Changing a three-helix minibinder against fungal synaptobrevin

A tyrosine just past a short loop, the first of three in a row, is the most distinctive feature of this site on synaptobrevin from Colletotrichum. Synaptobrevins are SNARE proteins that help membranes fuse. The stretch modelled here may be only one domain of the protein.

Target sequence: MDDDSASTLARDKEALKTLADELLELEGDRDLKRVIVESYETAPNRESYYYERRDAVRDLEAVINQIEDKKRQKRHLEQRIQAARSAQRQATRDAAAGEDGNMWEARNRWGTVVLASAFASRLFK

The binder is a 66-residue minibinder with three helices.

Starting design: IDNEFIRDLMRNLIRLLKRWKDKTDNPERRIRLERRIKPLEDALEEADDSSDPRVILDLLKEFVKR

Here is the predicted structure of the unmutated complex.
């Protein structure tokens, strides 16, 4: 694994941790905003809170949209990390097969920069 | 505007935030939650049956806005 690929994988894992923390915070905020909406919906004189309820619903919808956006980003990072792991496992198997059969060192597939470059281009734009 | 309803809502939010604070093992998140809980608790403690519920409602609106 070359230096750029290792650096990219480390950054992706750190970004995944940050996203997981952000999702936990947003999910807590969603639960809190849901309580607010439900409180206004069940208030004894809920017509007195029409605008407050409308605004609370808008706020809840915004948090739900943020959660979905972060989940998409998280899935992207997970796929990228999994692809990098799969490429690493394949390179390990190719090296093992080469040592079993004969001495082939010129055909180490995971050494190509193309994998790391393709991932970086797709996710950071 | 019903003073008791708004104060009950504030109590429910504080309870929820405290539960979240107790569950998290991230110290930075715990500190942020404590900072969010404090002004709600202070406002609730200062309020009584004769207080203007709009003061608490306005604080709640600022708390929700982010």
């Amino acid at each position: 694994m070359d230096d750029d690929s290792a650096s990219t994988l480390a950054r992706d894992k750190e970004a995944l941790k940050t996203l997981a923390d952000e999702l936990l915070e947003l999910e807590g905020d969603r639960d809190l905003k849901r309580v607010i909406v439900e409180s206004y919906e069940t208030a004894p004189n809920r017509e007195s809170y029409y605008y407050e309820r409308r605004d609370a619903v808008r706020d809840l919808e915004a948090v739900i949209n943020q959660i979905e956006d972060k989940k998409r980003q998280k899935r992207h990072l997970e796929q990228r990390i999994q692809a990098a792991r799969s490429a690493q496992r394949q390179a390990t198997r190719d090296a093992a097969a080469g040592e079993d059969g004969n001495m082939w060192e010129a055909r180490n597939r995971w050494g190509t920069v193309v994998l790391a470059s393709a991932f970086a281009s797709r996710l950071f734009k | 505007i019903d003073n008791e309803f708004i104060r009950d809502l504030m109590r429910n939010l504080i309870r929820l935030l405290k539960r979240w604070k107790d569950k998290t093992d991230n110290p930075e998140r715990r500190i942020r939650l404590e900072r969010r809980i404090k002004p709600l608790e202070d406002a609730l403690e200062e309020a009584d049956d004769s207080s203007d519920p709009r003061v608490i409602l306005d604080l709640l609106k600022e708390f929700v806005k982010r």

Every structure and outcome described here was computed, and none was measured at the bench.

The tyrosine is the target's Tyr49. Around it lie Ser39, Tyr40 and the loop residues Ala43, Pro44 and Asn45. A greasy strip of Leu32, Val35 and Ile36 leads away to Leu24 and Gly28, edged by the acidic residues Asp21, Glu25, Asp29, Asp31, Glu52, Asp55 and Asp59. In the starting model, the binder's first helix laid Phe5, Leu9, Leu13, Leu16, Leu17 and Trp20 along this surface. Its second helix turned Arg29 and Arg32 towards the acidic edge, and its third contributed Leu57, Lys61, Phe63 and Val64.

1. With F5I + V64E introduced, the predicted affinity of the binder for the target fell sharply. Phe5, on the first helix, had packed against the target's Ser39, Tyr40, Ala43 and Tyr49. Val64, near the end of the third, had packed on Lys33 and Asp59, with its backbone hydrogen-bonded to Lys33. The model gave no reliable placement for the variant, so its new contacts cannot be read. A plausible factor is the glutamate, which brought negative charge close to Asp59. Neither substitution was carried forward.

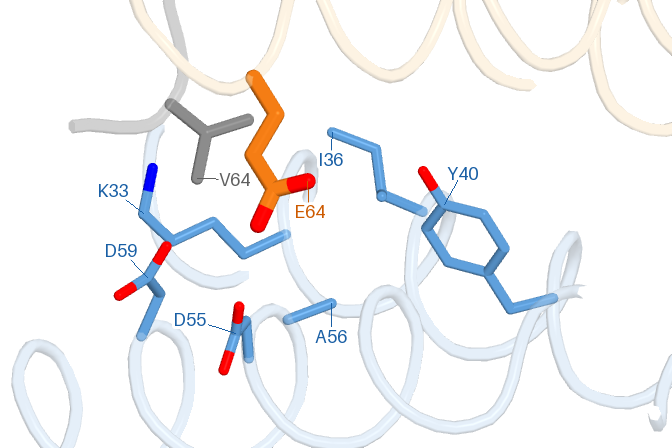
Close-up of V64E, with the old side chain in gray, the new one in orange, and the target's Lys33, Ile36, Tyr40, Asp55, Ala56 and Asp59 in blue. Dashes in these pictures mark polar contacts in a single prediction; some don't hold up in repeat predictions, and the text doesn't count them.

2. After L17S + K61F, the binder was predicted likely to bind much more loosely. Leu17 had rested on the target's Leu32 from the first helix, while Lys61, on the third, had formed a salt bridge with Glu52. The variant's position on the target could not be trusted, so the fate of these contacts is unknown. Serine's polarity suits a greasy neighbor like Leu32 poorly, which may have contributed, but the two changes were not separated. The starting design remained the working design.

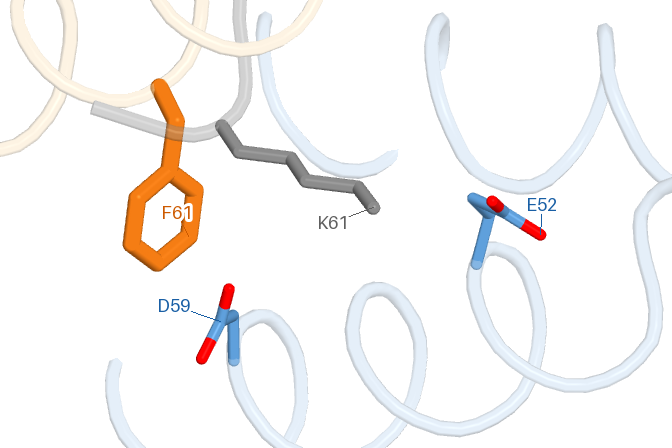
Close-up of K61F, with the variant laid onto the earlier design's pose and the target's Glu52 and Asp59 drawn.

3. Predicted affinity for the target after I1L + D2W + K61Y: sharply reduced. Ile1 had packed on the target's Tyr49, and the backbone of Asp2 had hydrogen-bonded to the same residue. Lys61 had paired with Glu52. Tyrosine could not replace that last salt bridge, since it lacks lysine's positive charge. With three substitutions at once and no dependable model of the result, though, the loss cannot be pinned on any one of them. The working design was unchanged.

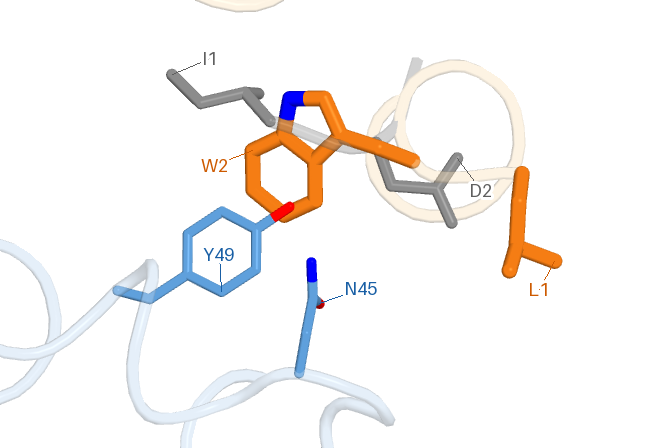
Close-up of I1L and D2W, with the variant laid onto the earlier design's pose and the target's Asn45 and Tyr49 drawn.

4. With I1F + R36Q, the model suggested, the binder might well bind the target far less avidly. Ile1 had packed on the target's Tyr49 from the loop that precedes the first helix. Arg36, on the second helix, had only grazed Asp29. A phenylalanine beside a tyrosine is not an obvious mismatch, and Arg36 had little contact to lose. The old contacts therefore do not explain so large a drop, and the new ones were too uncertain to interpret. Both substitutions were dropped.

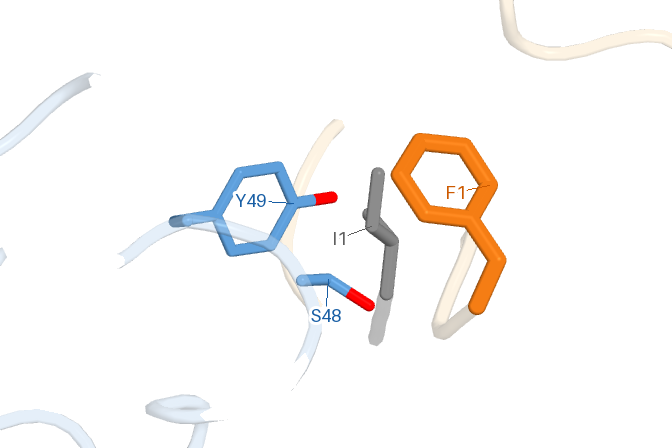
Close-up of I1F, with the old side chain in gray, the new one in orange, and the target's Ser48 and Tyr49 in blue.

5. With L9R + R66E introduced, the predicted affinity of the binder for the target fell sharply. Leu9 sits midway along the first helix, where it had packed on the target's Ile36 and Ser39. Arg66, the last residue of the chain, had made only marginal contact with Glu25, Asp29 and Lys33. The likelier problem, by inference, is the arginine at position 9, which put a charge where a nonpolar side chain had met Ile36. No confident model of the variant was available to test this, and the working design stayed as it was.

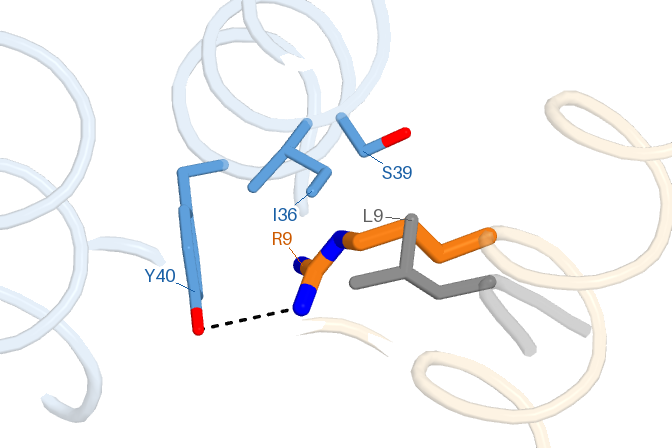
Close-up of L9R, with the old side chain in gray, the new one in orange, and the target's Ile36, Ser39 and Tyr40 in blue.

6. After R29K + K61H, the binder was predicted likely to bind much more loosely. Arg29, on the second helix, had been busy: its side chain hydrogen-bonded to the backbone of the target's Asp21, formed a salt bridge with that residue, and packed on Leu24. Lys61 had bridged to Glu52. Lysine keeps the positive charge at position 29, so loss of charge there cannot be the reason. The new arrangement was not resolved with any confidence, and the cause stays open. Neither change was kept.

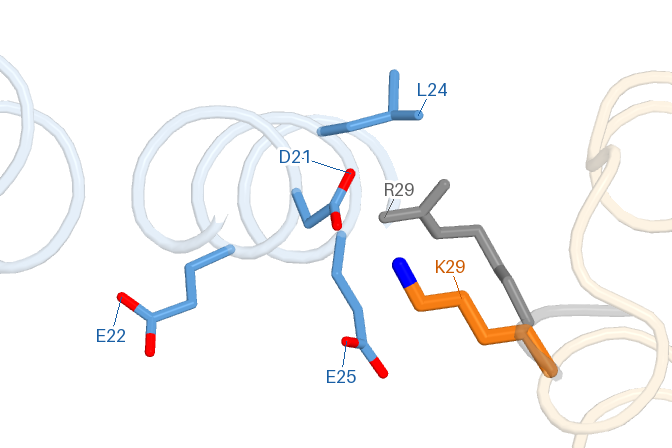
Close-up of R29K, with the old side chain in gray, the new one in orange, and the target's Asp21, Glu22, Leu24 and Glu25 in blue.

7. Predicted affinity for the target after D2E + R29T + L57I: sharply reduced. Asp2 had used its backbone to hydrogen-bond to the target's Tyr49, Arg29 had held Asp21 and packed on Leu24, and Leu57, on the third helix, had packed on Glu52. Threonine is short and uncharged, so it could not have restored Arg29's salt bridge. Whether that mattered more than the other two substitutions cannot be told, because the model did not settle on a believable complex. The starting design was retained.

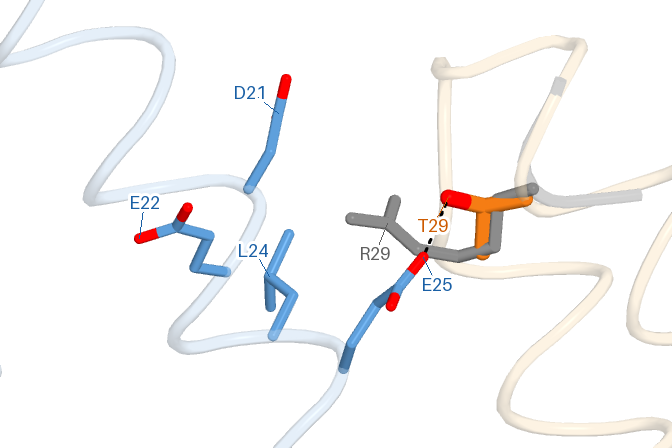
Close-up of R29T, with the old side chain in gray, the new one in orange, and the target's Asp21, Glu22, Leu24 and Glu25 in blue.

8. With M10L + R32K + R54Q, the model suggested, the binder might well bind the target less avidly, a plain loss. Met10 and Arg54 had no lasting contact with the target before or after. Arg32, on the second helix, had formed a salt bridge with Glu25, and the lysine that replaced it made no steady contact. Elsewhere, Leu9 lost Ser39 and Leu57 lost Glu52, while Trp20 gained Glu27. Lysine and arginine carry the same charge, so charge alone does not account for the result. All three substitutions were set aside.

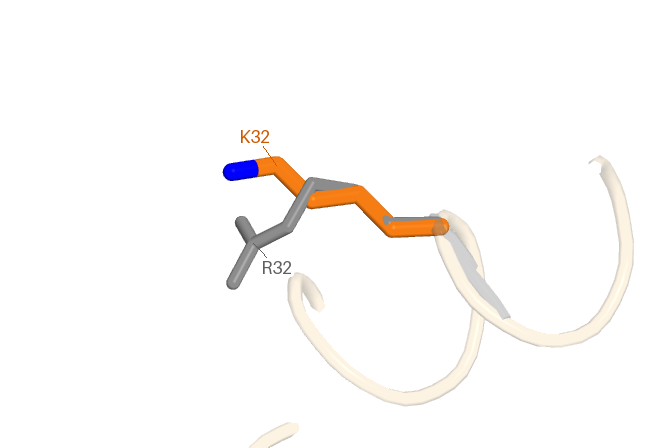
Close-up of R32K, with the old binder laid onto the new pose and no target residue close enough to be drawn.

9. With I1S + W20L introduced, the predicted affinity of the binder for the target rose plainly. Ser1 gave up the packing of Ile1 on the target's Tyr49. At the far end of the first helix, Trp20 had covered Leu24 and Gly28, whereas Leu20 kept only Gly28. Asp2 exchanged its backbone hydrogen bond to Tyr49 for one from its side chain. Arg29 lost its salt bridge with Asp21 but hydrogen-bonded to the backbone of Leu24, and Arg54 gained a salt bridge with Glu52. Leucine's smaller bulk may suit the surface around Gly28, though the gain belongs to the pair. Both substitutions entered the working design.

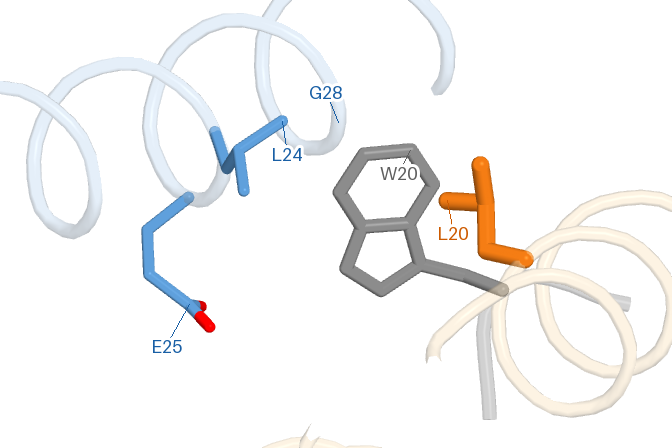
Close-up of W20L, with the old side chain in gray, the new one in orange, and the target's Leu24, Glu25 and Gly28 in blue.

10. After D2E + R36K, the binder was predicted likely to bind much more loosely than the new working design. Both changes preserved charge, and the local contacts barely moved: Glu2 still hydrogen-bonded to and packed on the target's Tyr49, and Lys36 still brushed Asp29. Losses appeared elsewhere, as Phe5 left Tyr40, Leu13 left Leu32 and Arg29 left Leu24. These seem modest beside the size of the predicted drop, so the contacts explain it only in part. The working design kept Asp2 and Arg36.

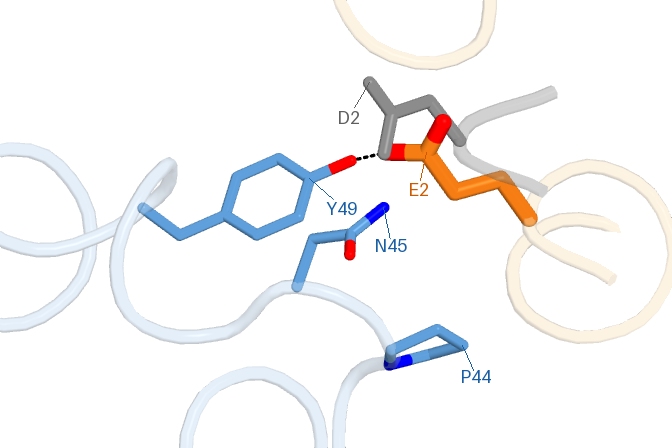
Close-up of D2E, with the old side chain in gray, the new one in orange, and the target's Pro44, Asn45 and Tyr49 in blue.

11. Predicted affinity for the target after I6W + L16M + L20I: about unchanged. Ile6 had only skirted the target's Tyr49, but Trp6 packed on Ser39, Tyr40, Ala43 and Tyr49. Met16 kept Asp31 and Leu32 and added Val35, and Ile20 still packed on Gly28. In exchange, Phe5 lost Tyr40 and Tyr49, and Leu9 lost Ile36. The new tryptophan probably took over surface that Phe5 had been covering, which would leave little net gain. None of the three was carried forward.

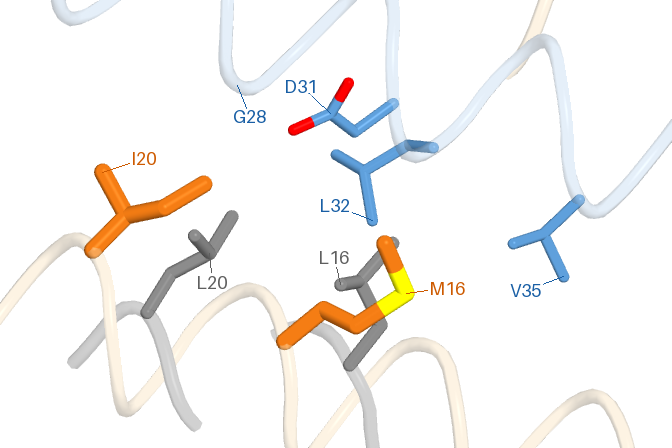
Close-up of L16M and L20I, with the old side chains in gray, the new ones in orange, and the target's Gly28, Asp31, Leu32 and Val35 in blue.

12. With D2E + R29Q, the model suggested, the binder might well bind the target far less avidly. In the working design, Asp2 hydrogen-bonded to the target's Tyr49. Arg29 packed on Leu24 and Glu25, hydrogen-bonded to the backbone of Leu24 and formed a salt bridge with Glu25. Uncharged glutamine could not have kept that bridge, but this does not show that the bridge decided the outcome. The variant's own contacts were too poorly defined to help, and both positions went back to their earlier residues.

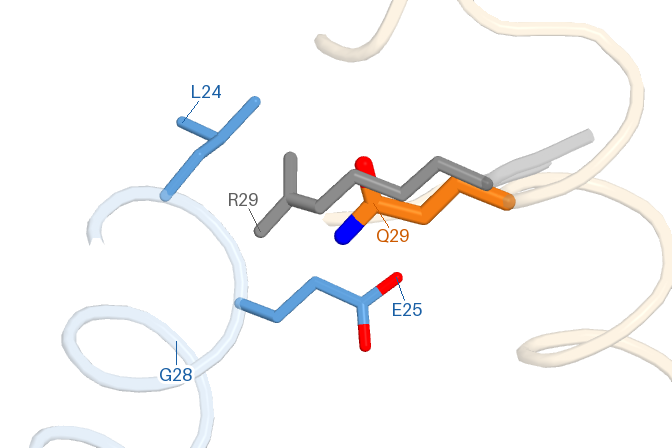
Close-up of R29Q, with the old side chain in gray, the new one in orange, and the target's Leu24, Glu25 and Gly28 in blue.

13. With F5I + L13V introduced, the predicted affinity of the binder for the target fell sharply. Phe5 packed on the target's Ser39, Tyr40, Ala43, Pro44 and Tyr49, and Leu13, two turns further along the helix, packed on Leu32, Val35 and Ile36. Both replacements are nonpolar, so polarity is not the issue. Isoleucine lacks the aromatic ring that phenylalanine had set among two tyrosines and a proline, and that is a reasonable suspect. The shorter valine may have added to the loss, and no trustworthy model could separate them. The working design did not change.

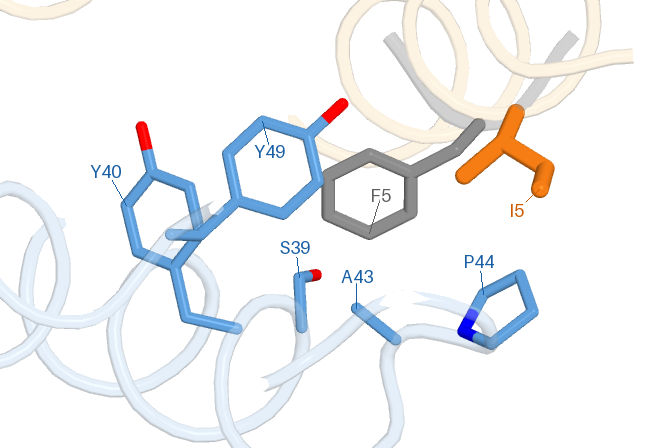
Close-up of F5I, with the variant laid onto the earlier design's pose and the target's Ser39, Tyr40, Ala43, Pro44 and Tyr49 drawn.

14. After I6L + L17A + V64S, the binder was predicted likely to bind plainly tighter. Leu6, like Ile6, only skirted the target's Tyr49, and Ala17 shrank the earlier packing on Leu32 to a light touch. At position 64 the backbone hydrogen bond to Lys33 survived, and Ser64 added a hydrogen bond to Asp59 in place of valine's packing on Lys33 and Ile36. Leu9 gained Tyr40 and Leu20 gained Leu32, while Lys61 lost Glu52. Serine's polarity probably suits this charged edge, though the three substitutions were not tested apart. All three joined I1S and W20L in the working design.

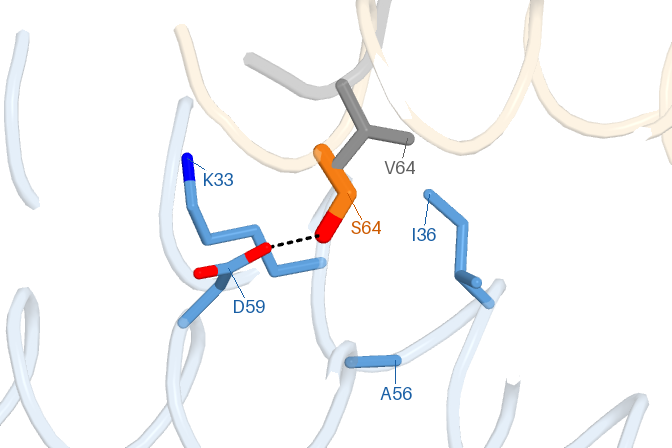
Close-up of V64S, with the old side chain in gray, the new one in orange, and the target's Lys33, Ile36, Ala56 and Asp59 in blue.

15. Predicted affinity for the target after D2M + R29Y: about unchanged. Asp2 had hydrogen-bonded to the target's Asn45 and Tyr49, and Met2 merely grazed Tyr49. Tyr29 gave up arginine's hydrogen bond to the backbone of Asp21 but still packed on Glu25. Two polar contacts appeared elsewhere: Asn26 hydrogen-bonded to Glu25, and Lys61 formed a salt bridge with Asp55. These may have offset what was lost. The working design retained Asp2 and Arg29.

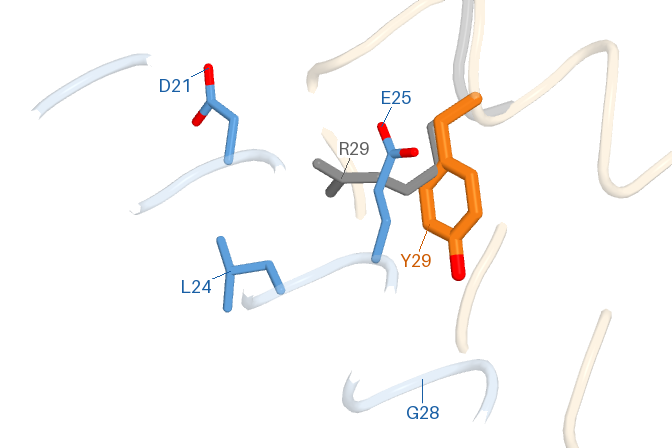
Close-up of R29Y, with the old side chain in gray, the new one in orange, and the target's Asp21, Leu24, Glu25 and Gly28 in blue.

16. With R29Y + L60I, the model suggested, the binder might well bind the target about as before. Tyr29 again kept its packing on the target's Glu25 without the hydrogen bond to the backbone of Asp21. On the third helix, Leu60 had only brushed Ile36 and Tyr40, whereas Ile60 packed on Ile36. Phe63 lost its own contact with Ile36, so one nonpolar contact seems to have replaced another. Neither substitution was adopted.

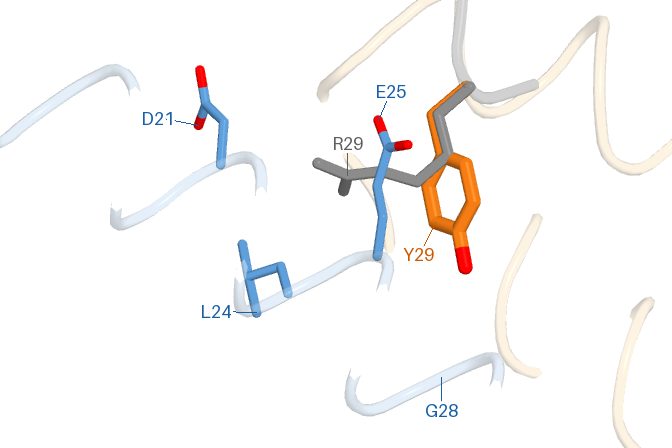
Close-up of R29Y made alongside L60I, with the old side chain in gray, the new one in orange, and the target's Asp21, Leu24, Glu25 and Gly28 in blue.

17. With R32N + R36S + R54H introduced, the predicted affinity of the binder for the target held about steady. Three salt bridges disappeared: Arg32 with the target's Glu25, Arg36 with Asp29, and Arg54 with Glu52. None of the replacements made a steady contact. Removing Arg36 also took a positive charge away from Lys33. Arg29 now formed a salt bridge with Asp29 and hydrogen-bonded to the backbone of Glu25, and Asn26 hydrogen-bonded to Glu25. These new polar contacts may have made up for the lost ones. The working design kept its three arginines.

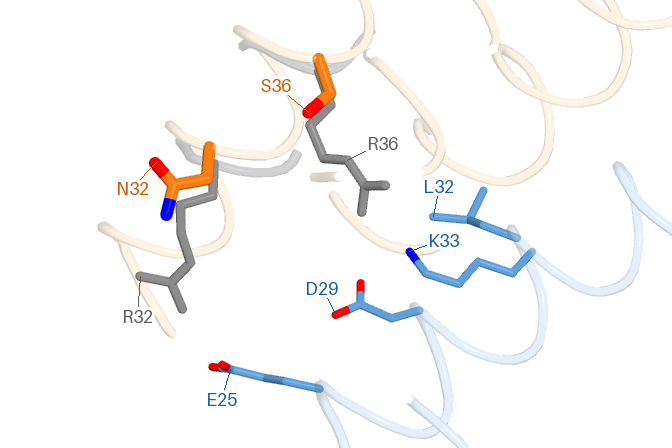
Close-up of R32N and R36S, with the old side chains in gray, the new ones in orange, and the target's Glu25, Asp29, Leu32 and Lys33 in blue.

18. After E28R + L57R, the binder was predicted likely to bind about as before. Position 28, on the second helix, had no steady contact with the target in either form. Leu57 had packed on Tyr40 and Tyr49. Arg57 kept Tyr49, lost Tyr40 and formed a salt bridge with Glu52, while Leu6 began to pack on Tyr49. Arginine's positive charge suits Glu52, which may have balanced the lost nonpolar contact. The working design stood.

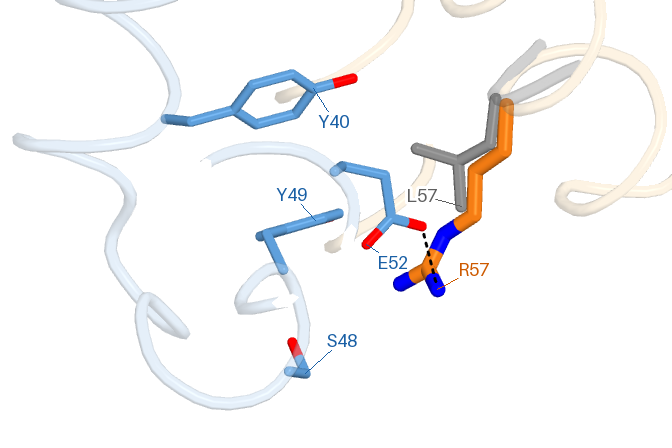
Close-up of L57R, with the old side chain in gray, the new one in orange, and the target's Tyr40, Ser48, Tyr49 and Glu52 in blue.

19. Predicted affinity for the target after F5M + L57F: plainly reduced. Met5 packed only on the target's Thr42, having lost all five of Phe5's partners. Phe57 took over much of that surface from the third helix, packing on Ser39, Tyr40, Ala43 and Tyr49. The binder shifted on the target as a whole: Asp2 lost its hydrogen bond to Tyr49, and Arg32 lost its salt bridge with Glu25. An aromatic ring at position 57 apparently did not make up for the one lost at position 5, though the two changes came together. Neither was kept.

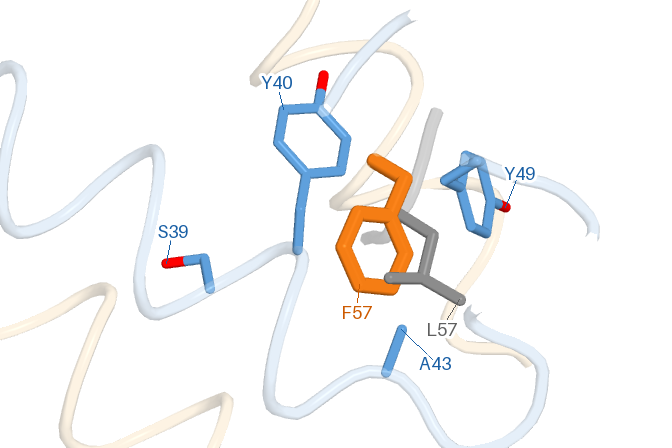
Close-up of L57F, with the old binder laid onto the new pose and the target's Ser39, Tyr40, Ala43 and Tyr49 drawn.

The best design overall was therefore the one that carried I1S, W20L, I6L, L17A and V64S. Its affinity was predicted to be far better than that of the starting design, and its modelled interface was a confident one.

Final design: SDNEFLRDLMRNLIRLAKRLKDKTDNPERRIRLERRIKPLEDALEEADDSSDPRVILDLLKEFSKR

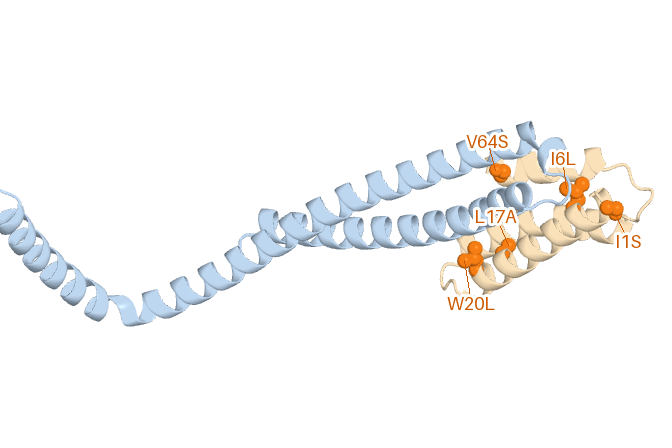
The whole final complex, with the target in pale blue, the binder in pale orange, and the side chains that differ from the start shown as orange spheres.

What this target wants from a binder, as far as the predictions go, is a nonpolar first helix with an aromatic residue at its start. Position 5 is the clearest case. Phenylalanine sits there among the target's Ser39, Tyr40, Ala43, Pro44 and Tyr49, and all three variants that replaced it, two with isoleucine and one with methionine, were predicted to be worse, although each carried another change. Positions 9, 13 and 16 favor nonpolar side chains against Leu32, Val35, Ile36 and Tyr40. Arginine at 9 and valine at 13 both appeared in much weaker variants, while methionine at 16 was tolerated in a mixed one. Near Gly28, position 20 seems to prefer a mid-sized leucine or isoleucine to tryptophan, and position 17 can be as small as alanine.

At position 64, the predictions favor a small polar serine, which can reach Asp59 while the backbone holds Lys33. A glutamate there is best avoided. The arginines at 32, 36 and 54 match the acidic edge, but their salt bridges look replaceable, since losing all three together cost little. That is no license for any swap, because lysine at 32 and glutamine or lysine at 36 all occurred in weaker variants. Position 29 accepted tyrosine twice, whereas lysine, threonine and glutamine appeared only in much weaker company. Position 57 accepted arginine beside Glu52.

Some positions remain unsettled. Glutamate at position 2 featured in three much weaker variants, yet methionine there was tolerated, so the hydrogen bond to Tyr49 may not be essential. Aromatic replacements for Lys61 always coincided with large losses, but its salt bridge with Glu52 vanished in the best design. Changing these positions one at a time would be the way to find out what each contributes.